# Minibinder edits against a peptidase M15A C-terminal domain-containing protein

The target is a peptidase M15A C-terminal domain-containing protein from a Gammaproteobacteria bacterium.

Target sequence: MSERLSKNFTVDELKCPCCGECKMDAGFITILQSIRTDLGVRFSAVKGGGYRCASYNGSTTGAHVEGKAIDPDLPREYYFRFMELGIKHGLTGIGVKNKGGKFQIHGDSADQIDGKRPRPWIWTY

Starting binder: GEEKLSEEEKKEFLEKLREKFKKLLDRVKEKYKKKGKKKPPYSDEDLDAFMEIFAEGVESGRSLKALALFVKFMEESMKRALN

Here is the predicted structure of the unmutated complex.
């Protein structure tokens, strides 16, 4: 039985696959729940697409290590709407994967770090 | 429930938007060329990927207000790259 982070998201959905920790930022979870409510369709995260511990992430910094990111497990037809609702509700970072013949998206509410992490920012990976 | 564009109007809108972002991207590339050492943060392939998703938003009938939010976000991102 998985502990709830919000109405529609659980620890099991967002925990780090390596260690099982789920140190999600409360502010980000509020944003994520708002997106989910407005989107109107159920989704989760891809494997490793929620919280990442430093070992799984390969670094002690980053939006996933901070618990401020999701790589949503959504059909591609919802990608634009996820991003638009995300911007509306407070996402600051948007990543688009278009490599290896697969599209995937990333959304985060990470803060700007001058000289290191611009925000707002959209990128590919 | 949003005002519908014809197929031709959608194509014209997307073409104008691509031209807008291409001009910004070219300015970013030119600025990085003048700096002489750093690869620009965006490629033409990156613009293509962004435009594919944006086109899907237009085809799905998203409002002009929703489209404008994404356009503004992309503009702010590219303007940061011009710094």
């Amino acid at each position: 039985m998985s502990e709830r982070l919000s109405k529609n998201f659980t620890v099991d959905e967002l925990k780090c696959p390596c260690c099982g920790e789920c140190k999600m930022d409360a502010g980000f979870i509020t944003i994520l729940q708002s997106i989910r409510t407005d989107l109107g369709v159920r989704f989760s995260a891809v494997k490793g697409g929620g919280y990442r511990c430093a070992s799984y992430n390969g670094s002690t910094t980053g939006a996933h290590v901070e618990g401020k990111a999701i790589d949503p497990d959504l059909p591609r037809e919802y990608y634009f709407r996820f991003m638009e609702l995300g911007i509306k509700h407070g996402l600051t970072g948007i990543g688009v994967k278009n490599k290896g013949g697969k599209f995937q998206i990333h959304g985060d509410s990470a803060d700007q770090i001058d000289g290191k992490r611009p925000r707002p920012w959209i990128w590919t990976y | 429930g949003e005002e519908k564009l014809s197929e031709e109007e959608k194509k014209e809108f997307l073409e104008k938007l691509r031209e807008k972002f291409k001009k910004l991207l070219d300015r970013v590339k030119e600025k990085y060329k003048k700096k002489g050492k750093k690869k620009p943060p965006y490629s033409d392939e990156d613009l293509d990927a962004f435009m594919e998703i944006f086109a899907e938003g237009v085809e799905s009938g998203r409002s002009l207000k929703a489209l404008a939010l994404f356009v503004k976000f992309m503009e702010e991102s590219m303007k940061r790259a011009l710094n």

All structures and outcomes here come from computation, and none has been measured.

## The target's strands and nearby residues

The first mutant, F50→Y in binder helix 2, is predicted to diminish binding sharply. F50 rests against target V96, I122, W123 and T124. Tyrosine keeps these contacts, reaches M83 and forms hydrogen bonds to the backbone of I94, V96 and W123. The contacts alone do not explain the loss, though burying a hydroxyl here may cost more than its bonds repay.

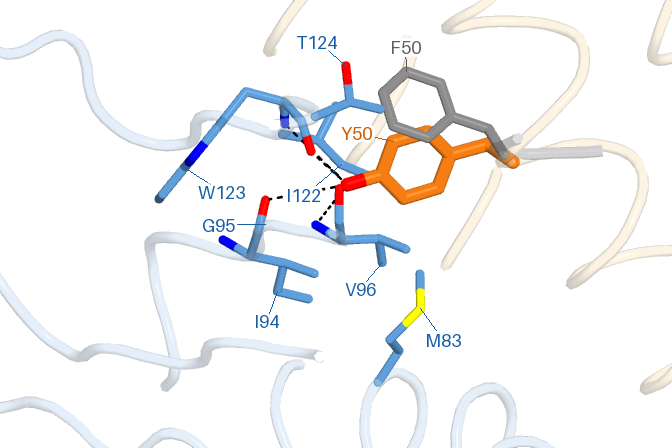
F50→Y beside target I94, V96 and W123, with the old side chain gray, the new one orange and target residues blue. These views use one predicted model apiece and draw its polar contacts as dashes; only those that persist from model to model count as bonds in the text.

Y42→I, in a binder loop, is predicted to diminish binding. Y42 lies against target W121 and I122 and hydrogen-bonds to the I122 backbone. Isoleucine only grazes I122, W123 and T124, so it probably lacks both the reach and the polar group this position uses.

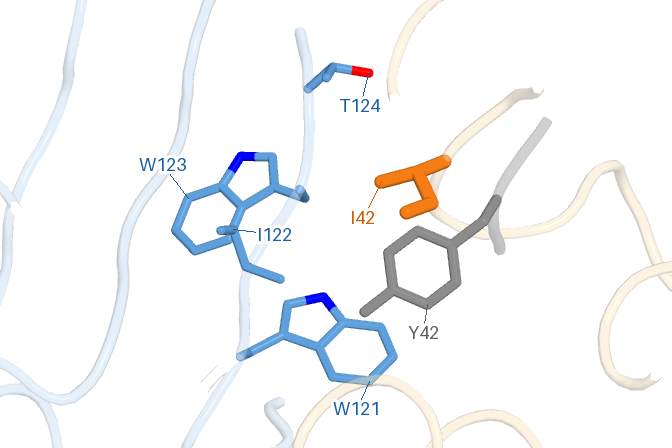
Y42→I with target residues W121 through T124.

With F73→L in helix 3, predicted binding falls steeply. The F73 ring sits among target I87, T92, I94, P120, W121 and I122, whereas leucine touches only I87. Binder S77 also loses its hydrogen bond to the I122 backbone. A smaller hydrophobic side chain apparently leaves this pocket underfilled.

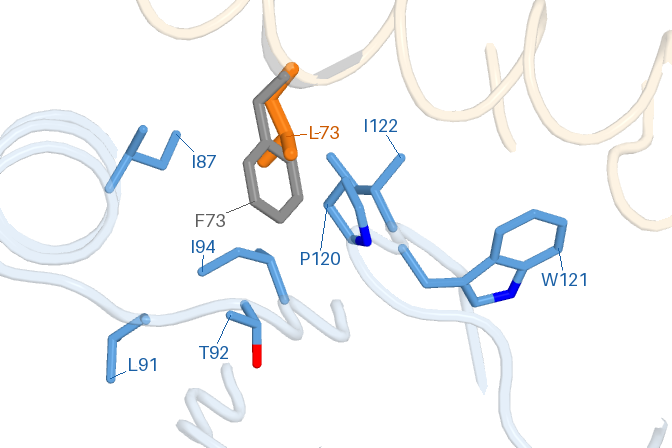
F73→L among target I87, I94, P120 and I122.

A49→T in helix 2 is predicted to boost binding. Alanine simply touches target N98, while threonine keeps that contact and adds a hydrogen bond, a likely source of the gain. Elsewhere, binder L69 meets target I87 and binder F50 loses V96. This mutant becomes the baseline.

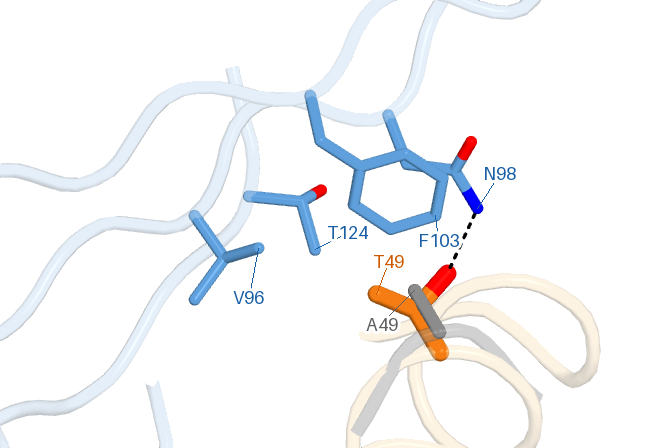
A49→T near target V96, N98 and T124.

## Binder helix 3 and the strand edge

Combining Y42→H, L67→S and F70→Q is predicted to diminish binding. H42 still touches target W121 but loses the bond to the I122 backbone. In helix 3, S67 stays against target F80, and Q70 hydrogen-bonds to the F80 backbone, keeping F80 and M83 while trading I122 for E84 and I87. Polar side chains may suit this largely hydrophobic patch poorly, but the edits cannot be judged separately.

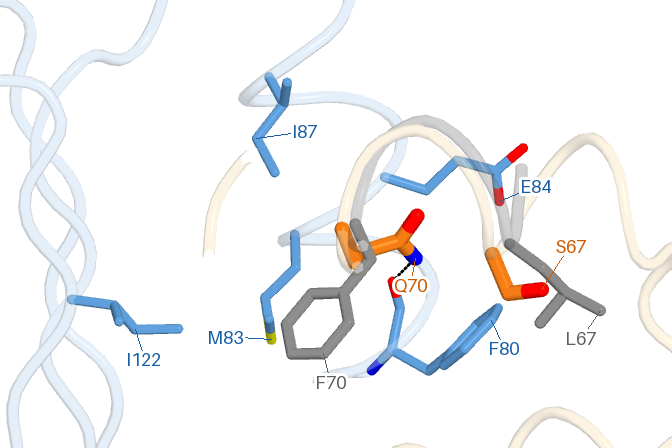
F70→Q and L67→S beside target F80, M83 and I87.

The mutant carrying E56→Q, F73→L and R80→D is expected to diminish binding greatly, and it yields no reliable bound structure from which to read new contacts. In the baseline, E56 of helix 2 forms a salt bridge with target R76, F73 fills its pocket, and R80 of helix 3 hydrogen-bonds to target Q112 and the R119 backbone. F73→L, already damaging alone, could account for much of the loss.

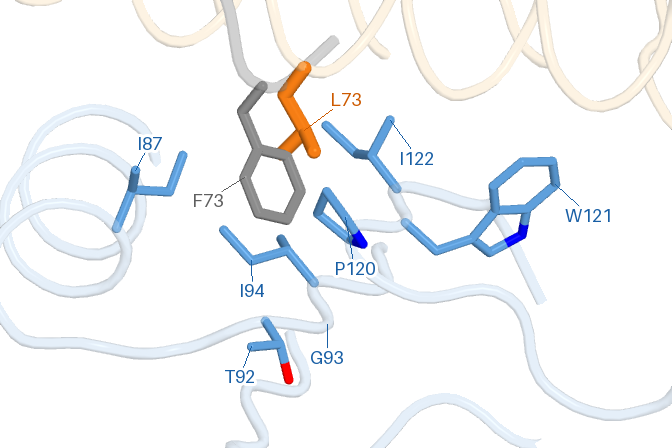
F73→L with target I87, T92, P120 and W121.

R80→M alone leaves predicted binding about the same. Methionine gives up the arginine's hydrogen bonds to target Q112 and R119 but lies along P118, R119 and W121. Those bonds seem dispensable when a long side chain still covers the surface. The baseline keeps R80.

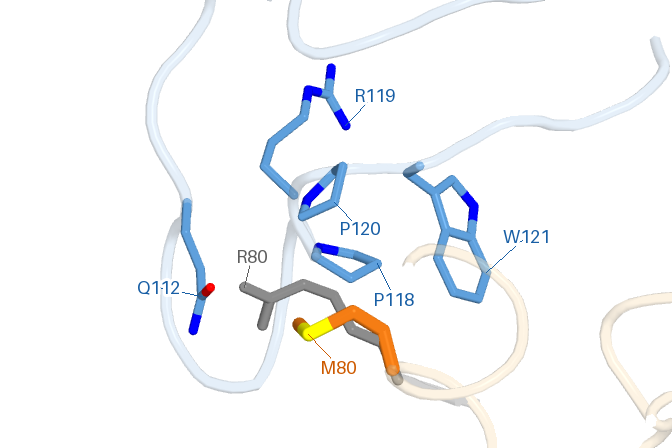
R80→M near target Q112, P118, R119 and W121.

A large drop in predicted binding follows D46→N in helix 2. Both aspartate and asparagine touch target T124 and hydrogen-bond to it, and binder T49 and F50 even gain contacts with T124 and V96, respectively. The edit removes a negative charge with little change in shape, but the contacts offer no explanation for the drop.

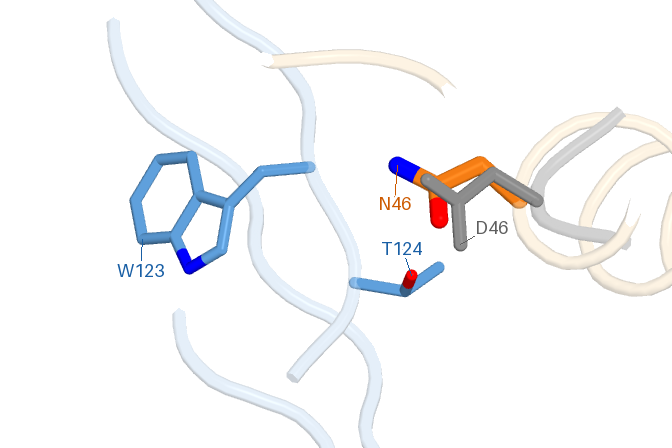
D46→N beside target W123 and T124.

Together, Y42→L, R62→H and R80→E are predicted to diminish binding. L42 touches target I122 and W123 but loses W121 and the backbone bond. In the loop before helix 3, H62 stays against target F80 and R81, shedding both arginine's salt bridge to E84 and its like-charge approach to R81. E80 keeps a hydrogen bond to target Q112 but loses R119. The change at 42 resembles Y42→I and may contribute.

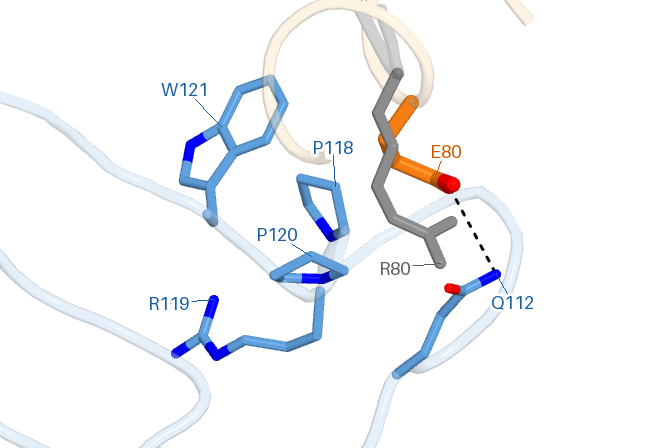
R80→E with target Q112, P118, R119 and W121.

The edits E52→S, F73→Y and A81→G are predicted to diminish binding severely. In helix 2, S52 replaces a salt bridge to target R76 with a hydrogen bond. Y73 retains target I87, P120 and I122 but loses T92, I94 and W121, and G81 gives up alanine's contact with W121. Binder R80 also loses its Q112 bond. The pocket may accommodate a hydroxyl poorly, and glycine may loosen helix 3, though neither effect is isolated.

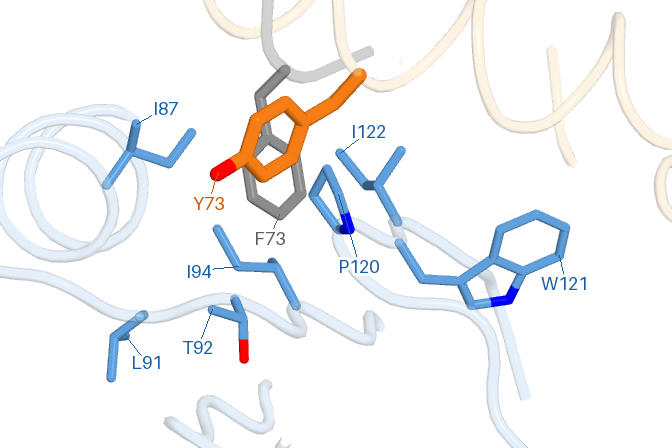
F73→Y among target I87, T92, I94 and P120.

## Around target F80

Predicted binding declines sharply with P41→E, R62→L and L67→N. The loop residue P41 touches target W121, where glutamate makes no lasting contact. L62 keeps target F80 but loses R81 and the E84 salt bridge, and N67 only brushes the F80 ring that leucine leans on. Binder S77 loses its bond to the I122 backbone too. Thinner coverage of both aromatic residues is a plausible cause.

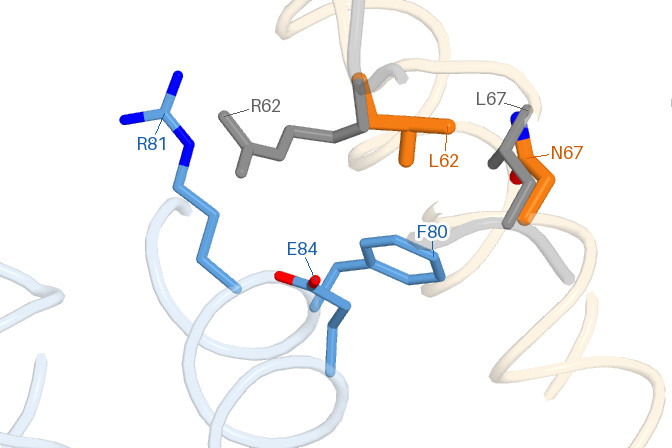
R62→L and L67→N beside target F80, R81 and E84.

G57→F in helix 2 is predicted to diminish binding strongly. Glycine scarcely reaches target F80. The new ring makes firm contact with it, but binder R62 loses its own contact there, suggesting that the bulk crowds a site already occupied.

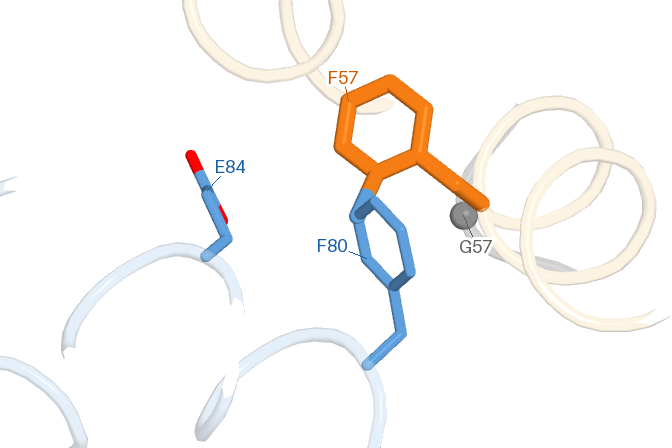
G57→F with target F80 and E84.

For D46→N, F50→Y and F54→Y together, all in helix 2, the prediction is much diminished binding. N46 keeps the bond to target T124, Y50 adds bonds to the V96 and W123 backbone, and Y54 touches target F80 as phenylalanine does. Binder T49 loses its hold on N98. The first two edits are each damaging alone, so little can be concluded about F54→Y.

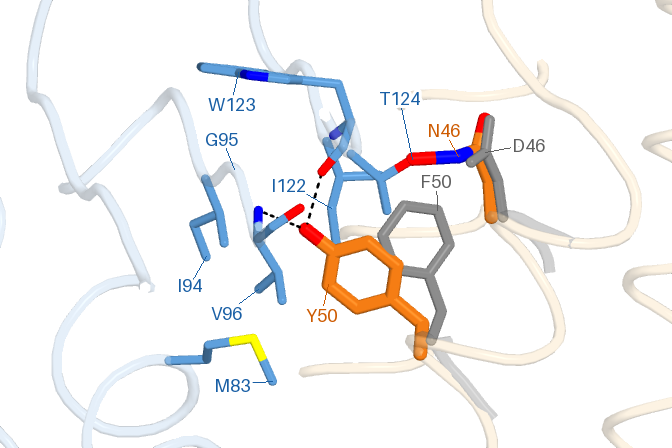
F50→Y and D46→N near target V96, W123 and T124.

A mutant with Y42→F, A66→Y and F70→K is predicted to diminish binding. Lacking the hydroxyl, F42 loses the bond to the target I122 backbone, along with the W121 contact. In helix 3, Y66 adds target F80 to alanine's E84 contact. K70 trades I122 for E84 and bonds to the F80 backbone, while binder R62 loses its E84 salt bridge. The missing bond at 42 and a charge beside hydrophobic M83 are both possible causes.

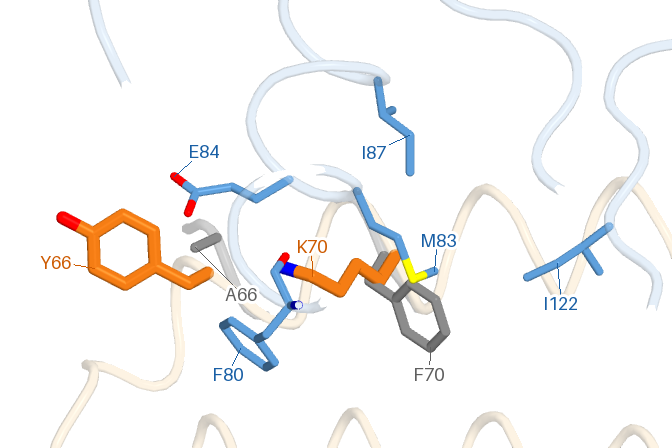
F70→K and A66→Y beside target F80, M83 and E84.

## Binder helix 2 and the flanking contacts

T49→D is predicted to diminish binding. Aspartate touches target N98 and hydrogen-bonds to it just as threonine does, so the contacts leave the difference unexplained. A small neutral side chain may sit more comfortably here than a charged one.

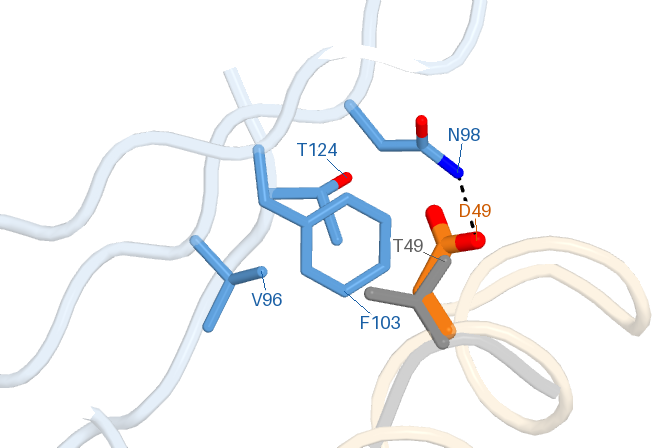
T49→D with target V96, N98 and F103.

A boost in predicted binding comes with D46→V, E56→M and F70→I. V46 touches target T124 without the hydrogen bond, and M56 exchanges the R76 salt bridge for contact with R76 and E77. I70 keeps target F80 and M83, trading I122 for E84 and I87. Binder F50 gains M83 and V96, while binder R62 loses its salt bridge. Better hydrophobic fit may outweigh the lost polar contacts, though no single edit can take the credit. Position 46 evidently does not need a charge in this combination. The baseline takes all three edits.

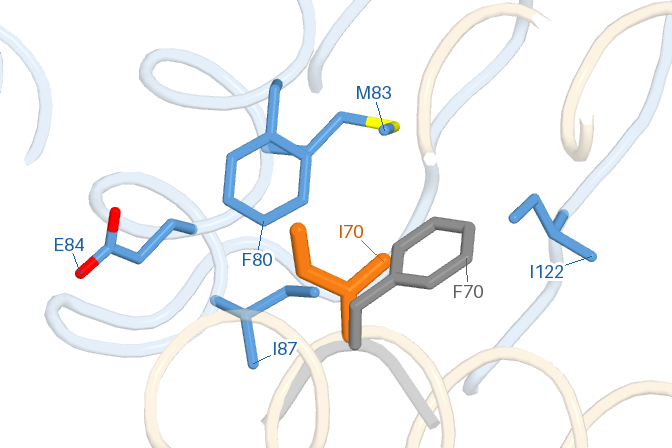
F70→I among target F80, M83, E84 and I87.

M56→D, L69→V and I70→F are jointly predicted to diminish binding. D56 restores a salt bridge to target R76 but loses E77. In helix 3, V69 touches target E84, I87 and K88, as leucine does. F70 retains M83 and I87 but loses F80 and E84, and binder T49 loses its bond to N98. Although the R62 salt bridge to target E84 also returns, the charge pairs apparently do not make up for these losses.

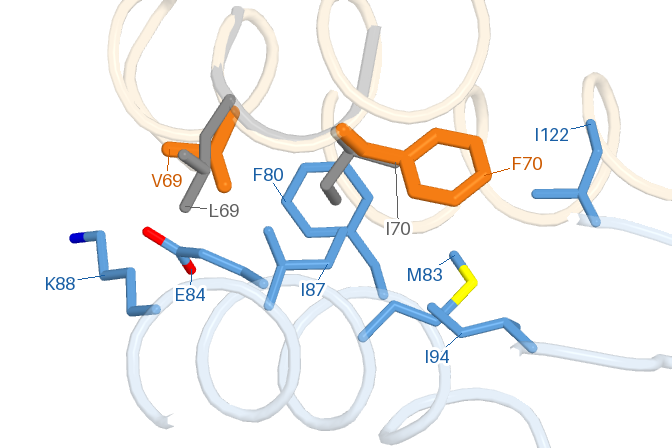
I70→F and L69→V near target M83, E84, I87 and K88.

F13→L, Y42→W and R62→Q together are predicted to boost binding. Position 13, in helix 1, has no persistent target contact with either side chain. W42 lies against target W121 and preserves the hydrogen bond to the I122 backbone, plausibly through its ring NH. Q62 keeps target F80 and R81 without placing a positive charge beside R81. Relief of that repulsion may help, but the contributions are not separated. These edits enter the baseline.

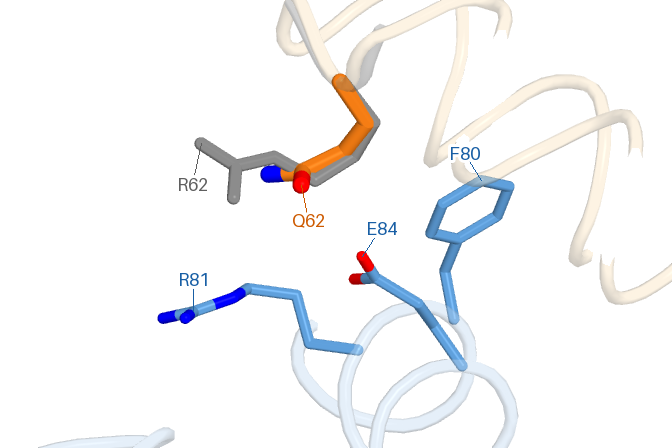
R62→Q beside target F80, R81 and E84.

## The interface as a whole

The best design carries F13→L, Y42→W, D46→V, A49→T, E56→M, R62→Q and F70→I. It is predicted to bind far better than the starting binder, with a confidently modelled interface.

Final binder: GEEKLSEEEKKELLEKLREKFKKLLDRVKEKYKKKGKKKPPWSDEVLDTFMEIFAMGVESGQSLKALALIVKFMEESMKRALN

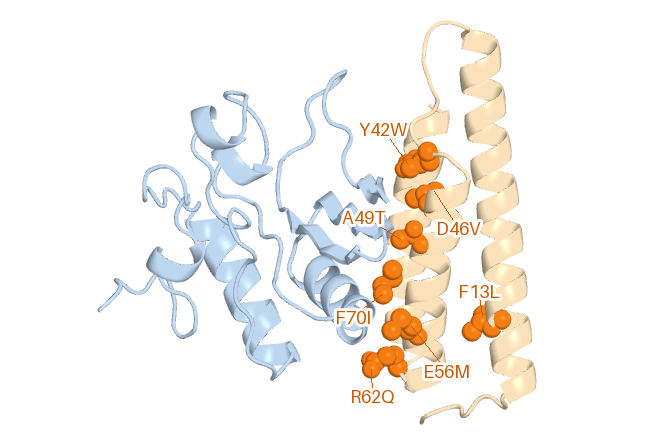
The final complex, with the target pale blue, the binder pale orange and side chains that differ from the start as orange spheres.

The predictions favor a hydrophobic center built on binder F50 and F73, which between them cover target M83, I87, I94, V96 and I122. Phenylalanine is preferred at both, over tyrosine at 50 and leucine at 73. Binder I53, L67 and I70 surround target F80, and designs with polar replacements at 67 or 70 fare worse, though always alongside other edits.

Along the target's strands, the predictions favor an aromatic hydrogen-bond donor at binder 42, tyrosine or tryptophan, that touches W121 and reaches the I122 backbone. Binder S77 bonds to the same backbone, and P41 and A81 help cover W121. Threonine suits position 49, opposite target N98.

The rim appears more tolerant. Binder 80 accepts arginine or methionine, and the best design has valine at 46, methionine at 56 and glutamine at 62, giving up salt bridges while keeping the one from binder E52 to target R76. The predictions argue against asparagine at 46, aspartate at 49, a bulky ring at 57, and adding hydrogen bonds at the expense of the hydrophobic center.